# Minibinder design against a BadM/Rrf2 family transcriptional regulator

Target, from Desulfocurvibacter africanus: MRLSTRSRYGARMVLDMALYGNAGLVRLSDLAVRLDVSVKYLEKLVRELQKAGYVYSKRGPTGGHGLARDVAEISVGEVVRLLEGDHALTMCAQEDQICRHVDDCIMRKVWTDASEAMFAALDAVTFADLVREAKDKQFSCDFSIKKL

Starting binder, 90 residues: QEEYEYRREIEIFFEEVFIQMFELGSPESKRKADEMLDELIEFEAKEISLKEFVRYLKENLPDAYEILLRKLEEEPNSPAAKIILKAINQ

Structure prediction before any mutation:
Amino acid sequence: MRLSTRSRYGARMVLDMALYGNAGLVRLSDLAVRLDVSVKYLEKLVRELQKAGYVYSKRGPTGGHGLARDVAEISVGEVVRLLEGDHALTMCAQEDQICRHVDDCIMRKVWTDASEAMFAALDAVTFADLVREAKDKQFSCDFSIKKL
Amino acid sequence: QEEYEYRREIEIFFEEVFIQMFELGSPESKRKADEMLDELIEFEAKEISLKEFVRYLKENLPDAYEILLRKLEEEPNSPAAKIILKAINQ
């Protein structure tokens, strides 16, 4: 059971915008440095997030990207579902979804239930929760805080 | 038909190849990763077929193609991997 690279980076992008968005819009060049990934890849992910209504973008010298929704209303689970696509609910199966034998159908339910349990846990976490946790750790451990 | 159904998973599979190329860390590997990404965007836009994209990797970006082959061996039960293997073998 494994989240894709796009889901991991997508969730980190949303968190970064939630953490840094109070000071203005987030520039992808700055985000690329913080995440250690190409700007071109982040542009690709931002387009997905923008198309789904999570991010808005502004061009120009004061431009960048910000969250279009309240961080308290964005769950980690919904962002992961967006980025994983149509088969998010069957991620744990990793097999053909067509049952060929009775035991295939039985095991498919087990994997489907595991996927649903994973998303129930992710749905319980909002980006507001993550922002609050990041601020708590910033006050608790100065050596862990770099650019917050 | 199966390609259409698992299109997103196929795209994600190739993104993992891109990331592994980028994470090799050299300026050359990062440049080659970005070249792969340009072509992947064309595939995602349906401007080129899966077969054309895989052929492009084999002919023009052999380092990326080797990573692709290794990932296919590591994920034999993935529907995306099975579909990509069919395209390679055509």
């Amino acid at each position: 059971m494994r989240l894709s690279t796009r889901s991991r980076y997508g969730a980190r992008m949303v968190l970064d915008m939630a953490l840094y968005g109070n000071a203005g819009l987030v520039r992808l060049s700055d985000l690329a440095v913080r995440l250690d990934v190409s700007v071109k890849y982040l542009e690709k992910l931002v387009r997905e997030l923008q198309k789904a209504g999570y991010v808005y973008s502004k061009r120009g010298p004061t431009g960048g990207h910000g969250l279009a929704r309240d961080v308290a209303e964005i769950s980690v689970g919904e962002v992961v579902r967006l980025l994983e696509g149509d088969h998010a609910l069957t991620m744990c199966a990793q097999e053909d979804q067509i049952c060929r034998h009775v035991d295939d159908c039985i095991m498919r339910k087990v994997w489907t239930d595991a996927s649903e349990a994973m998303f129930a846990a992710l749905d319980a976490v909002t980006f507001a929760d993550l922002v609050r946790e990041a601020k708590d750790k910033q006050f608790s451990c100065d050596f862990s805080i770099k650019k917050l | 038909q199966e390609e259409y159904e698992y299109r997103r998973e196929i795209e994600i599979f190739f993104e993992e190849v891109f990331i592994q190329m980028f994470e090799l860390g050299s300026p050359e590997s990062k440049r080659k990763a970005d070249e792969m990404l340009d072509e992947l965007i064309e595939f995602e836009a349906k401007e080129i077929s899966l077969k054309e994209f895989v052929r492009y990797l084999k002919e023009n970006l052999p380092d990326a193609y080797e990573i692709l082959l290794r990932k296919l061996e590591e994920e034999p039960n993935s529907p995306a991997a099975k579909i990509i293997l069919k395209a390679i073998n055509q």

The site spans three patches of the target: a helix carrying Thr5, Arg6 and Tyr9; the Val37–Ser38 loop and the following helix, with Lys40, Tyr41, Lys44 and Glu48; and the stretch from Leu82 to His87. The binder's first helix runs across all three, while its second lies against Lys40, Tyr41 and Lys44.

All structures and binding outcomes here come from computer prediction, with nothing measured in an assay. Each step makes one swap in the binder and is compared with the working design, the best sequence up to that point.

## Around the target's Lys40 and Lys44

Step 1 changes aspartate 38 to alanine, which keeps predicted affinity at about baseline. Asp38, on the binder's second helix, forms a salt bridge with the target's Lys40, whereas alanine makes no lasting contact. The bridge seems to be worth little, as is common for charge pairs that compete with water. The working design keeps Asp38.

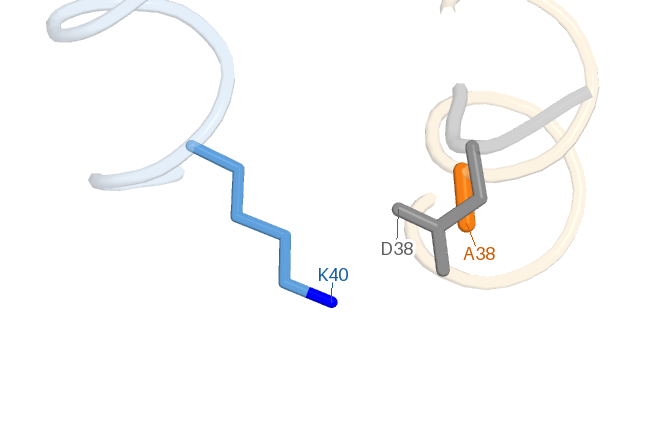
Binder aspartate 38 to alanine beside target Lys40, with the old side chain in gray, the new one in orange and target residues in blue. In every panel, a dashed line is a polar contact in that particular model; the description keeps to bonds found in a majority of the models.

Step 2, glutamate 15 to tryptophan, is likely a major setback. From the first helix, Glu15 forms salt bridges with the target's Arg6 and Lys44, hydrogen-bonds to Tyr41, and rests against Tyr41 and Lys44. With tryptophan, the model cannot place the binder reliably. Lost charge, added bulk or both could be responsible, and Glu15 stays.

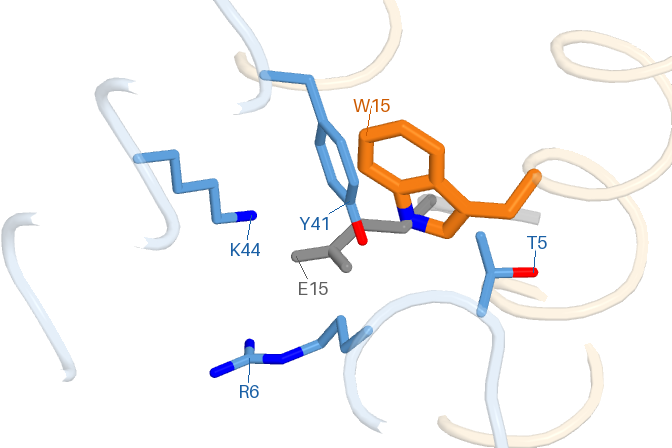
Binder glutamate 15 to tryptophan, with target Thr5, Arg6, Tyr41 and Lys44.

Step 3 checks glutamate 44 to isoleucine in silico, and it looks like a downgrade. The binder's Glu44, on the second helix, pairs with the target's Lys44. Isoleucine cannot balance that positive charge, which may be why the modelled complex becomes uncertain. The swap is dropped.

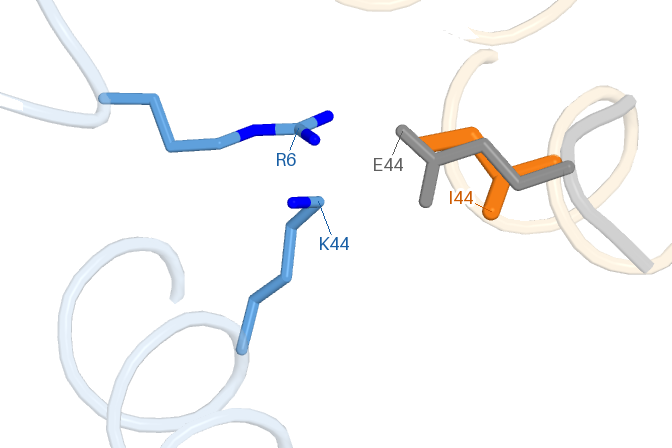
Binder glutamate 44 to isoleucine, with target Arg6 and Lys44.

## The outer loop and the hydrophobic patch

In step 4, once serine 78 to glutamate is introduced, the predicted interaction strengthens. This binder loop position only grazes the target's Gln94, before and after. Elsewhere, the binder's Arg8 settles against the target's Gly85, and the binder's Asn77 leaves the target's Glu95. These small shifts do not clearly explain the gain. Glu78 enters the working design.

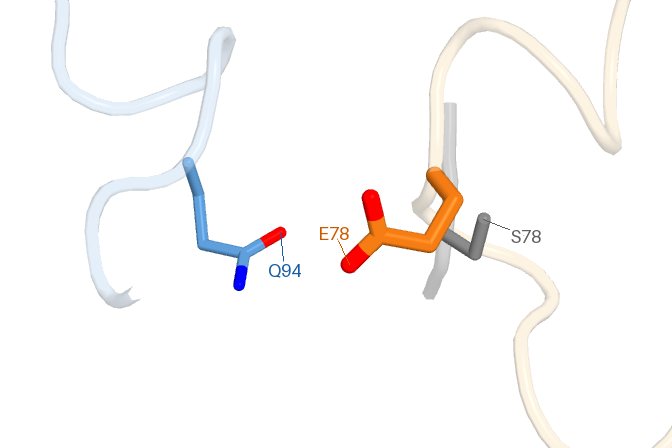
Binder serine 78 to glutamate, with target Gln94.

Step 5, phenylalanine 22 to methionine, lowers predicted affinity relative to the new working design. Phe22, on the first helix, lies against the target's Val37 and Ser38; the methionine variant has no dependable placement. A flat, rigid ring may cover this loop better than a flexible chain does. Phe22 is retained.

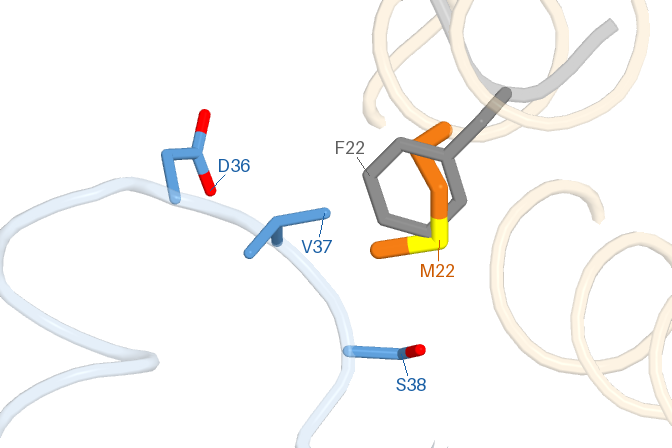
Binder phenylalanine 22 to methionine, with target Asp36, Val37 and Ser38.

Step 6, isoleucine 19 to methionine, is likely an improvement. Ile19 sits on the first helix among the target's Thr5, Tyr9 and Tyr41. Methionine keeps those partners and also reaches Val37, suggesting that a longer, unbranched side chain fills this hydrophobic patch more fully.

Other binder residues adjust too: Glu11 gains a salt bridge to the target's Arg6, Phe18 meets Ser38, and Arg8 trades its contact with Gly85 for a hydrogen bond to the Leu83 backbone. Met19 is carried forward.

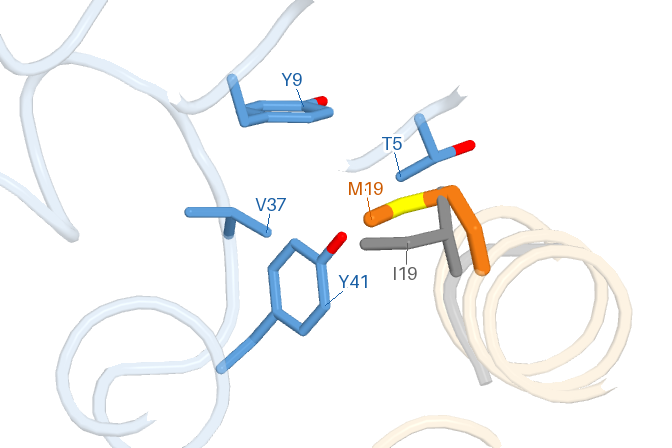
Binder isoleucine 19 to methionine, with target Thr5, Tyr9, Val37 and Tyr41.

## Around the target's Tyr41

Step 7 models glutamate 15 to methionine, which looks like a severe downgrade. The glutamate links the target's Arg6, Lys44 and Tyr41, and without it no reliable complex emerges. Methionine is close to glutamate in length and flexibility, so the missing carboxylate is a more plausible cause than crowding. The working design is unchanged.

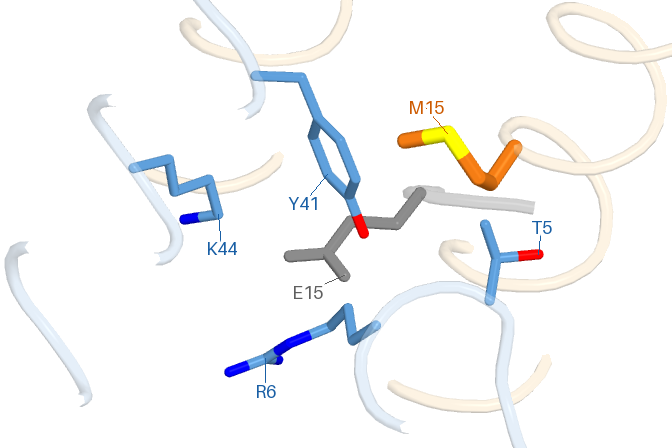
Binder glutamate 15 to methionine, with target Thr5, Arg6, Tyr41 and Lys44.

In step 8, with aspartate 38 to tyrosine in place, the predicted interaction weakens sharply. Tyrosine still touches the target's Lys40 but cannot form the salt bridge. The binder's Ile41 now meets Lys40 as well, while its Glu15 loses the hydrogen bond to Tyr41 and its packing against Arg6. The bond from the binder's Arg8 to the target's Leu83 also goes.

Since alanine gives up the same salt bridge at little cost, the likelier problem is that the bulky ring disturbs how the binder sits. Asp38 stays.

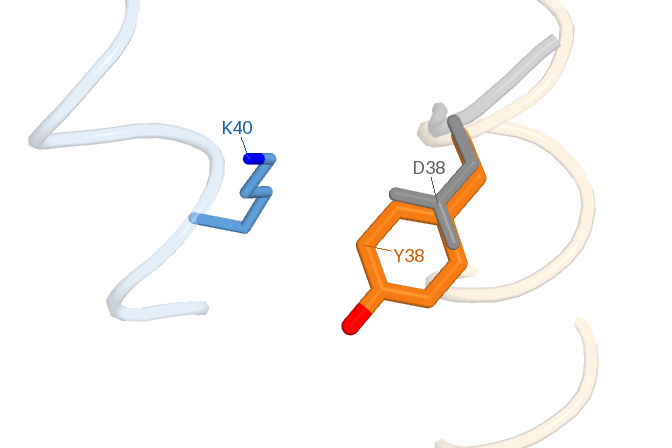
Binder aspartate 38 to tyrosine, with target Lys40.

Step 9, phenylalanine 18 to lysine, takes predicted affinity far below baseline. Phe18, on the first helix, packs against the target's Ser38 and Tyr41, and the lysine variant cannot be positioned with confidence. The swap removes an aromatic surface and adds positive charge near a lysine-rich target helix, and either could hurt. It is not kept.

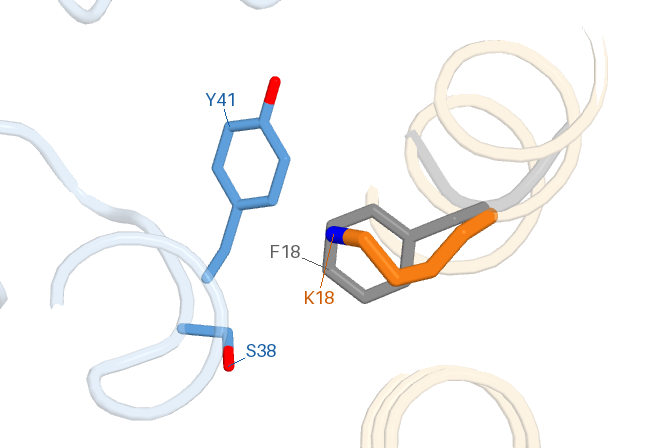
Binder phenylalanine 18 to lysine, laid onto the earlier design's pose, with target Ser38 and Tyr41.

## The target's N-terminal region

Step 10, glutamate 78 to arginine, is likely a setback. Where glutamate only brushes the target's Gln94, arginine comes close to the target's Arg2, a like charge. The binder's Glu16 also loses its hydrogen bonds to the target's Thr5. Repulsion from Arg2 may be unsettling this side of the interface, and Glu78 is retained.

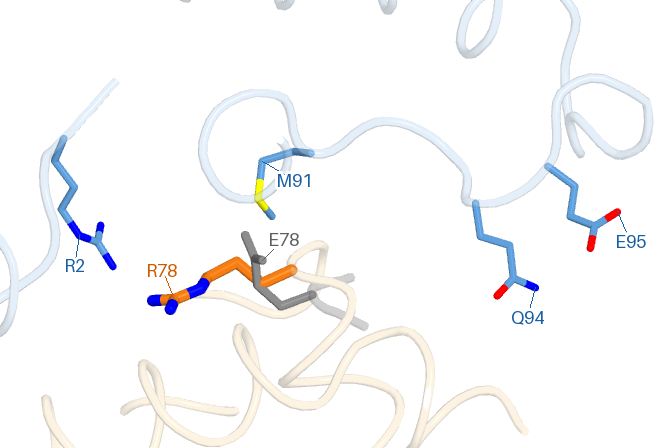
Binder glutamate 78 to arginine, with target Arg2, Met91, Gln94 and Glu95.

Step 11 checks glutamate 23 to isoleucine computationally, and it looks like a wash. Glu23, on the first helix, is only just in reach of the target's Tyr9, and isoleucine finds no regular partner. The binder's Glu9 gains contacts with the target's Gly85 and Asp86, though it also nears the latter's negative charge. Meanwhile, the binder's Arg8 and Phe18 let go of Leu83 and Ser38, respectively. Position 23 appears peripheral, and the working design keeps glutamate.

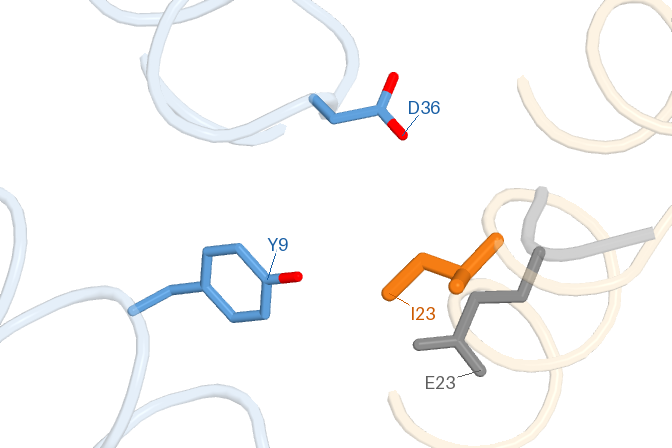
Binder glutamate 23 to isoleucine, with target Tyr9 and Asp36.

In step 12, once glutamate 16 to aspartate is made, the modelled interaction weakens. Glu16, on the first helix, hydrogen-bonds to both the backbone and the side chain of the target's Thr5 and packs against that residue. Aspartate keeps the bonds but loses the packing.

Although the binder's Glu23 gains a hydrogen bond to the target's Tyr9, its Glu15, Phe18 and Asp34 lose packing against Arg6, Ser38 and Lys40, respectively. The shorter acid may hold Thr5 only at the expense of the surrounding fit, and it is less favorable in a helix. Glu16 stays.

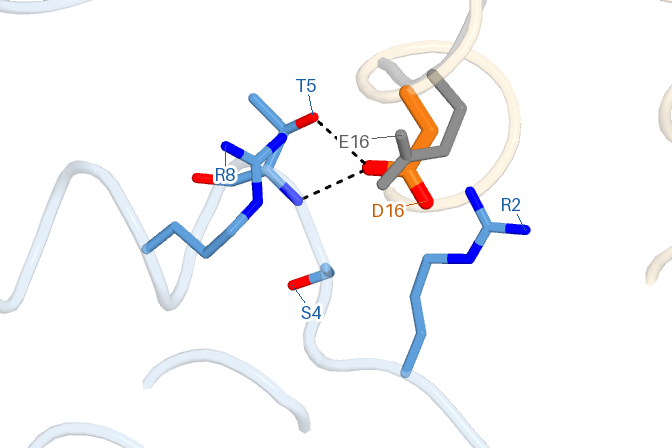
Binder glutamate 16 to aspartate, with target Arg2, Ser4, Thr5 and Arg8.

## The flanking loops and the Arg6–Lys44 pair

Step 13, phenylalanine 22 to tryptophan, raises predicted affinity over the working design. Tryptophan preserves the contacts with the target's Val37 and Ser38, extends onto Asp36 and hydrogen-bonds to its backbone. Further along the helix, the binder's Glu9 gains contact with the target's Gly85 and a bond to the Asp86 backbone, while Glu15 packs less against Arg6.

Taken with the methionine result, this suggests that the loop suits a broad aromatic face, with the indole NH supplying a donor that phenylalanine lacks. Trp22 joins the working design.

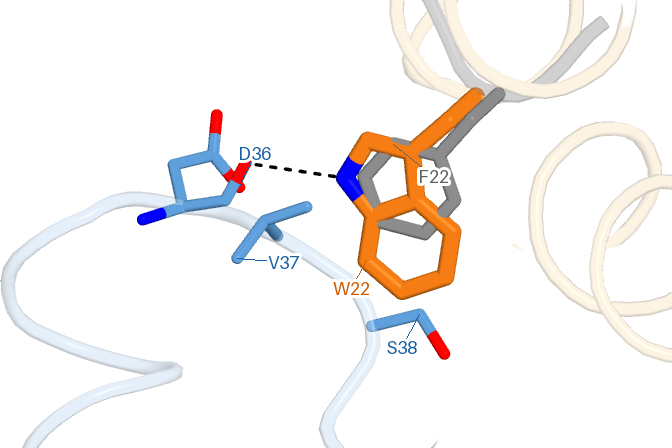
Binder phenylalanine 22 to tryptophan, with target Asp36, Val37 and Ser38.

Step 14, arginine 8 to lysine, is likely a wash. The binder's Arg8, early in the first helix, forms a salt bridge with the target's Glu48, bonds to the backbone of Leu82 and Glu84, and lies against Gly85 and Asp86. Lysine loses the bridge and shifts its packing to Glu84 and Gly85, but keeps the backbone bonds. Both residues sit near the like charge of the target's Arg6. The backbone bonds may matter more than the bridge; Arg8 is kept.

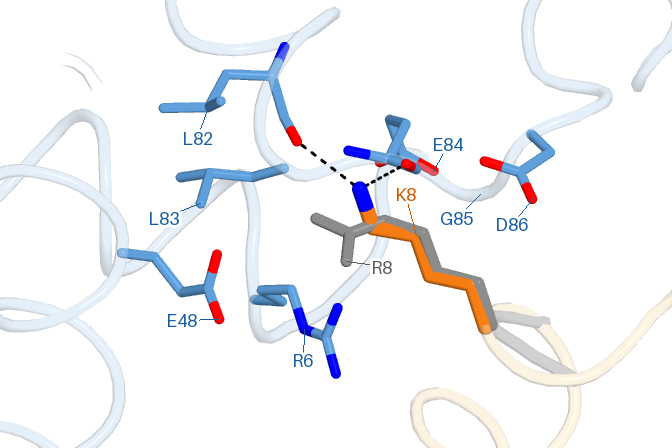
Binder arginine 8 to lysine, with target Arg6, Glu48 and Leu82 through Asp86.

Step 15 models glutamate 78 to threonine, and predicted binding looks about the same. In this working design glutamate merely skims the target's Met91, whereas threonine rests against Gln94. Negative charge therefore seems unnecessary here, and glutamate's earlier advantage over serine is still unexplained. Glu78 stays.

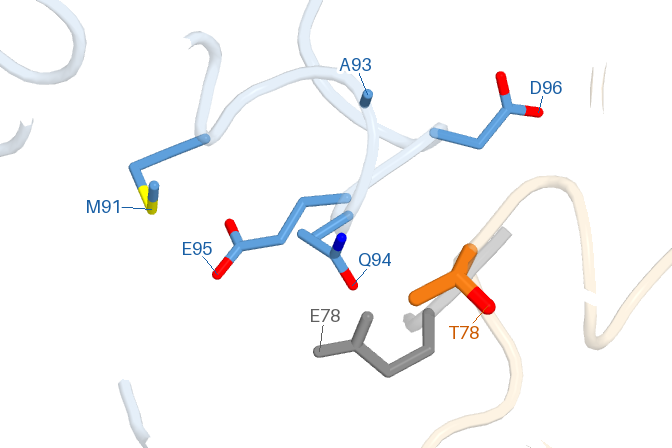
Binder glutamate 78 to threonine, with target Met91, Ala93, Gln94, Glu95 and Asp96.

In step 16, once glutamate 15 to alanine is introduced, the predicted interaction weakens greatly. The salt bridges to the target's Arg6 and Lys44 and the hydrogen bond to Tyr41 disappear, leaving only a glancing contact with that ring. The binder's Glu11 also loses its bridge to Arg6, and a new contact between the binder's Glu16 and the target's Ser4 does not compensate.

Large, similar-sized and small replacements all fare much worse at position 15, which points to the carboxylate as the feature that matters. Glu15 is retained.

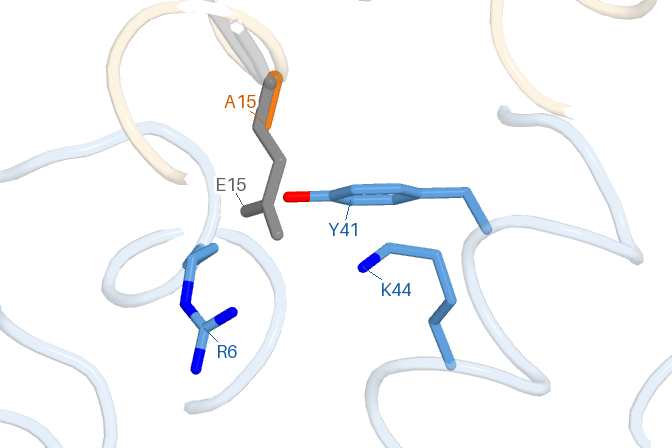
Binder glutamate 15 to alanine, with target Arg6, Tyr41 and Lys44.

## The resulting design

The best design overall comes from step 13 and combines serine 78 to glutamate, isoleucine 19 to methionine and phenylalanine 22 to tryptophan. It is predicted to bind far better than the starting design, with a confidently modelled interface.

Final sequence: QEEYEYRREIEIFFEEVFMQMWELGSPESKRKADEMLDELIEFEAKEISLKEFVRYLKENLPDAYEILLRKLEEEPNEPAAKIILKAINQ

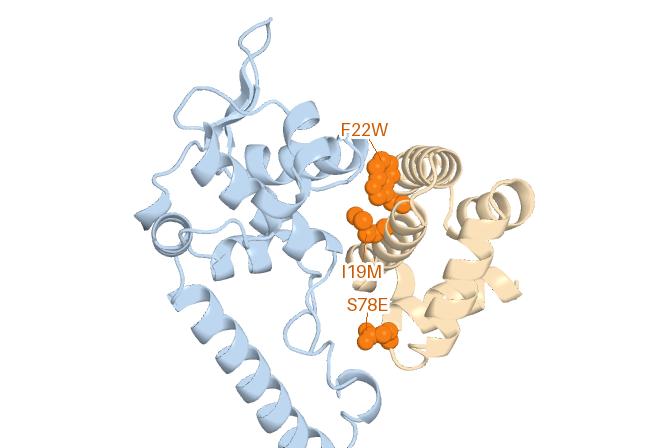
The whole final complex, with the target in pale blue, the binder in pale orange and the side chains that differ from the start as orange spheres.

## What this target wants

The predictions favor an interface carried by the binder's first helix, with glutamate at position 15 joining the target's Arg6, Lys44 and Tyr41. Beside it, they favor glutamate over the shorter aspartate at 16, against the target's Thr5. The hydrophobic contacts are best served, among the residues tried, by phenylalanine at 18 on Tyr41, methionine at 19 reaching Val37, and tryptophan at 22 covering the Asp36–Ser38 loop. On the second helix, they favor keeping glutamate at 44 opposite the target's Lys44.

There is more predicted freedom elsewhere in the binder: arginine or lysine at 8, glutamate or isoleucine at 23, aspartate or alanine at 38, and glutamate or threonine at 78. The predictions argue against removing the acid at 15 or 44, giving up the aromatic ring at 18 or 22, placing a bulky ring at 38, or bringing positive charge toward the target's Arg2 from position 78.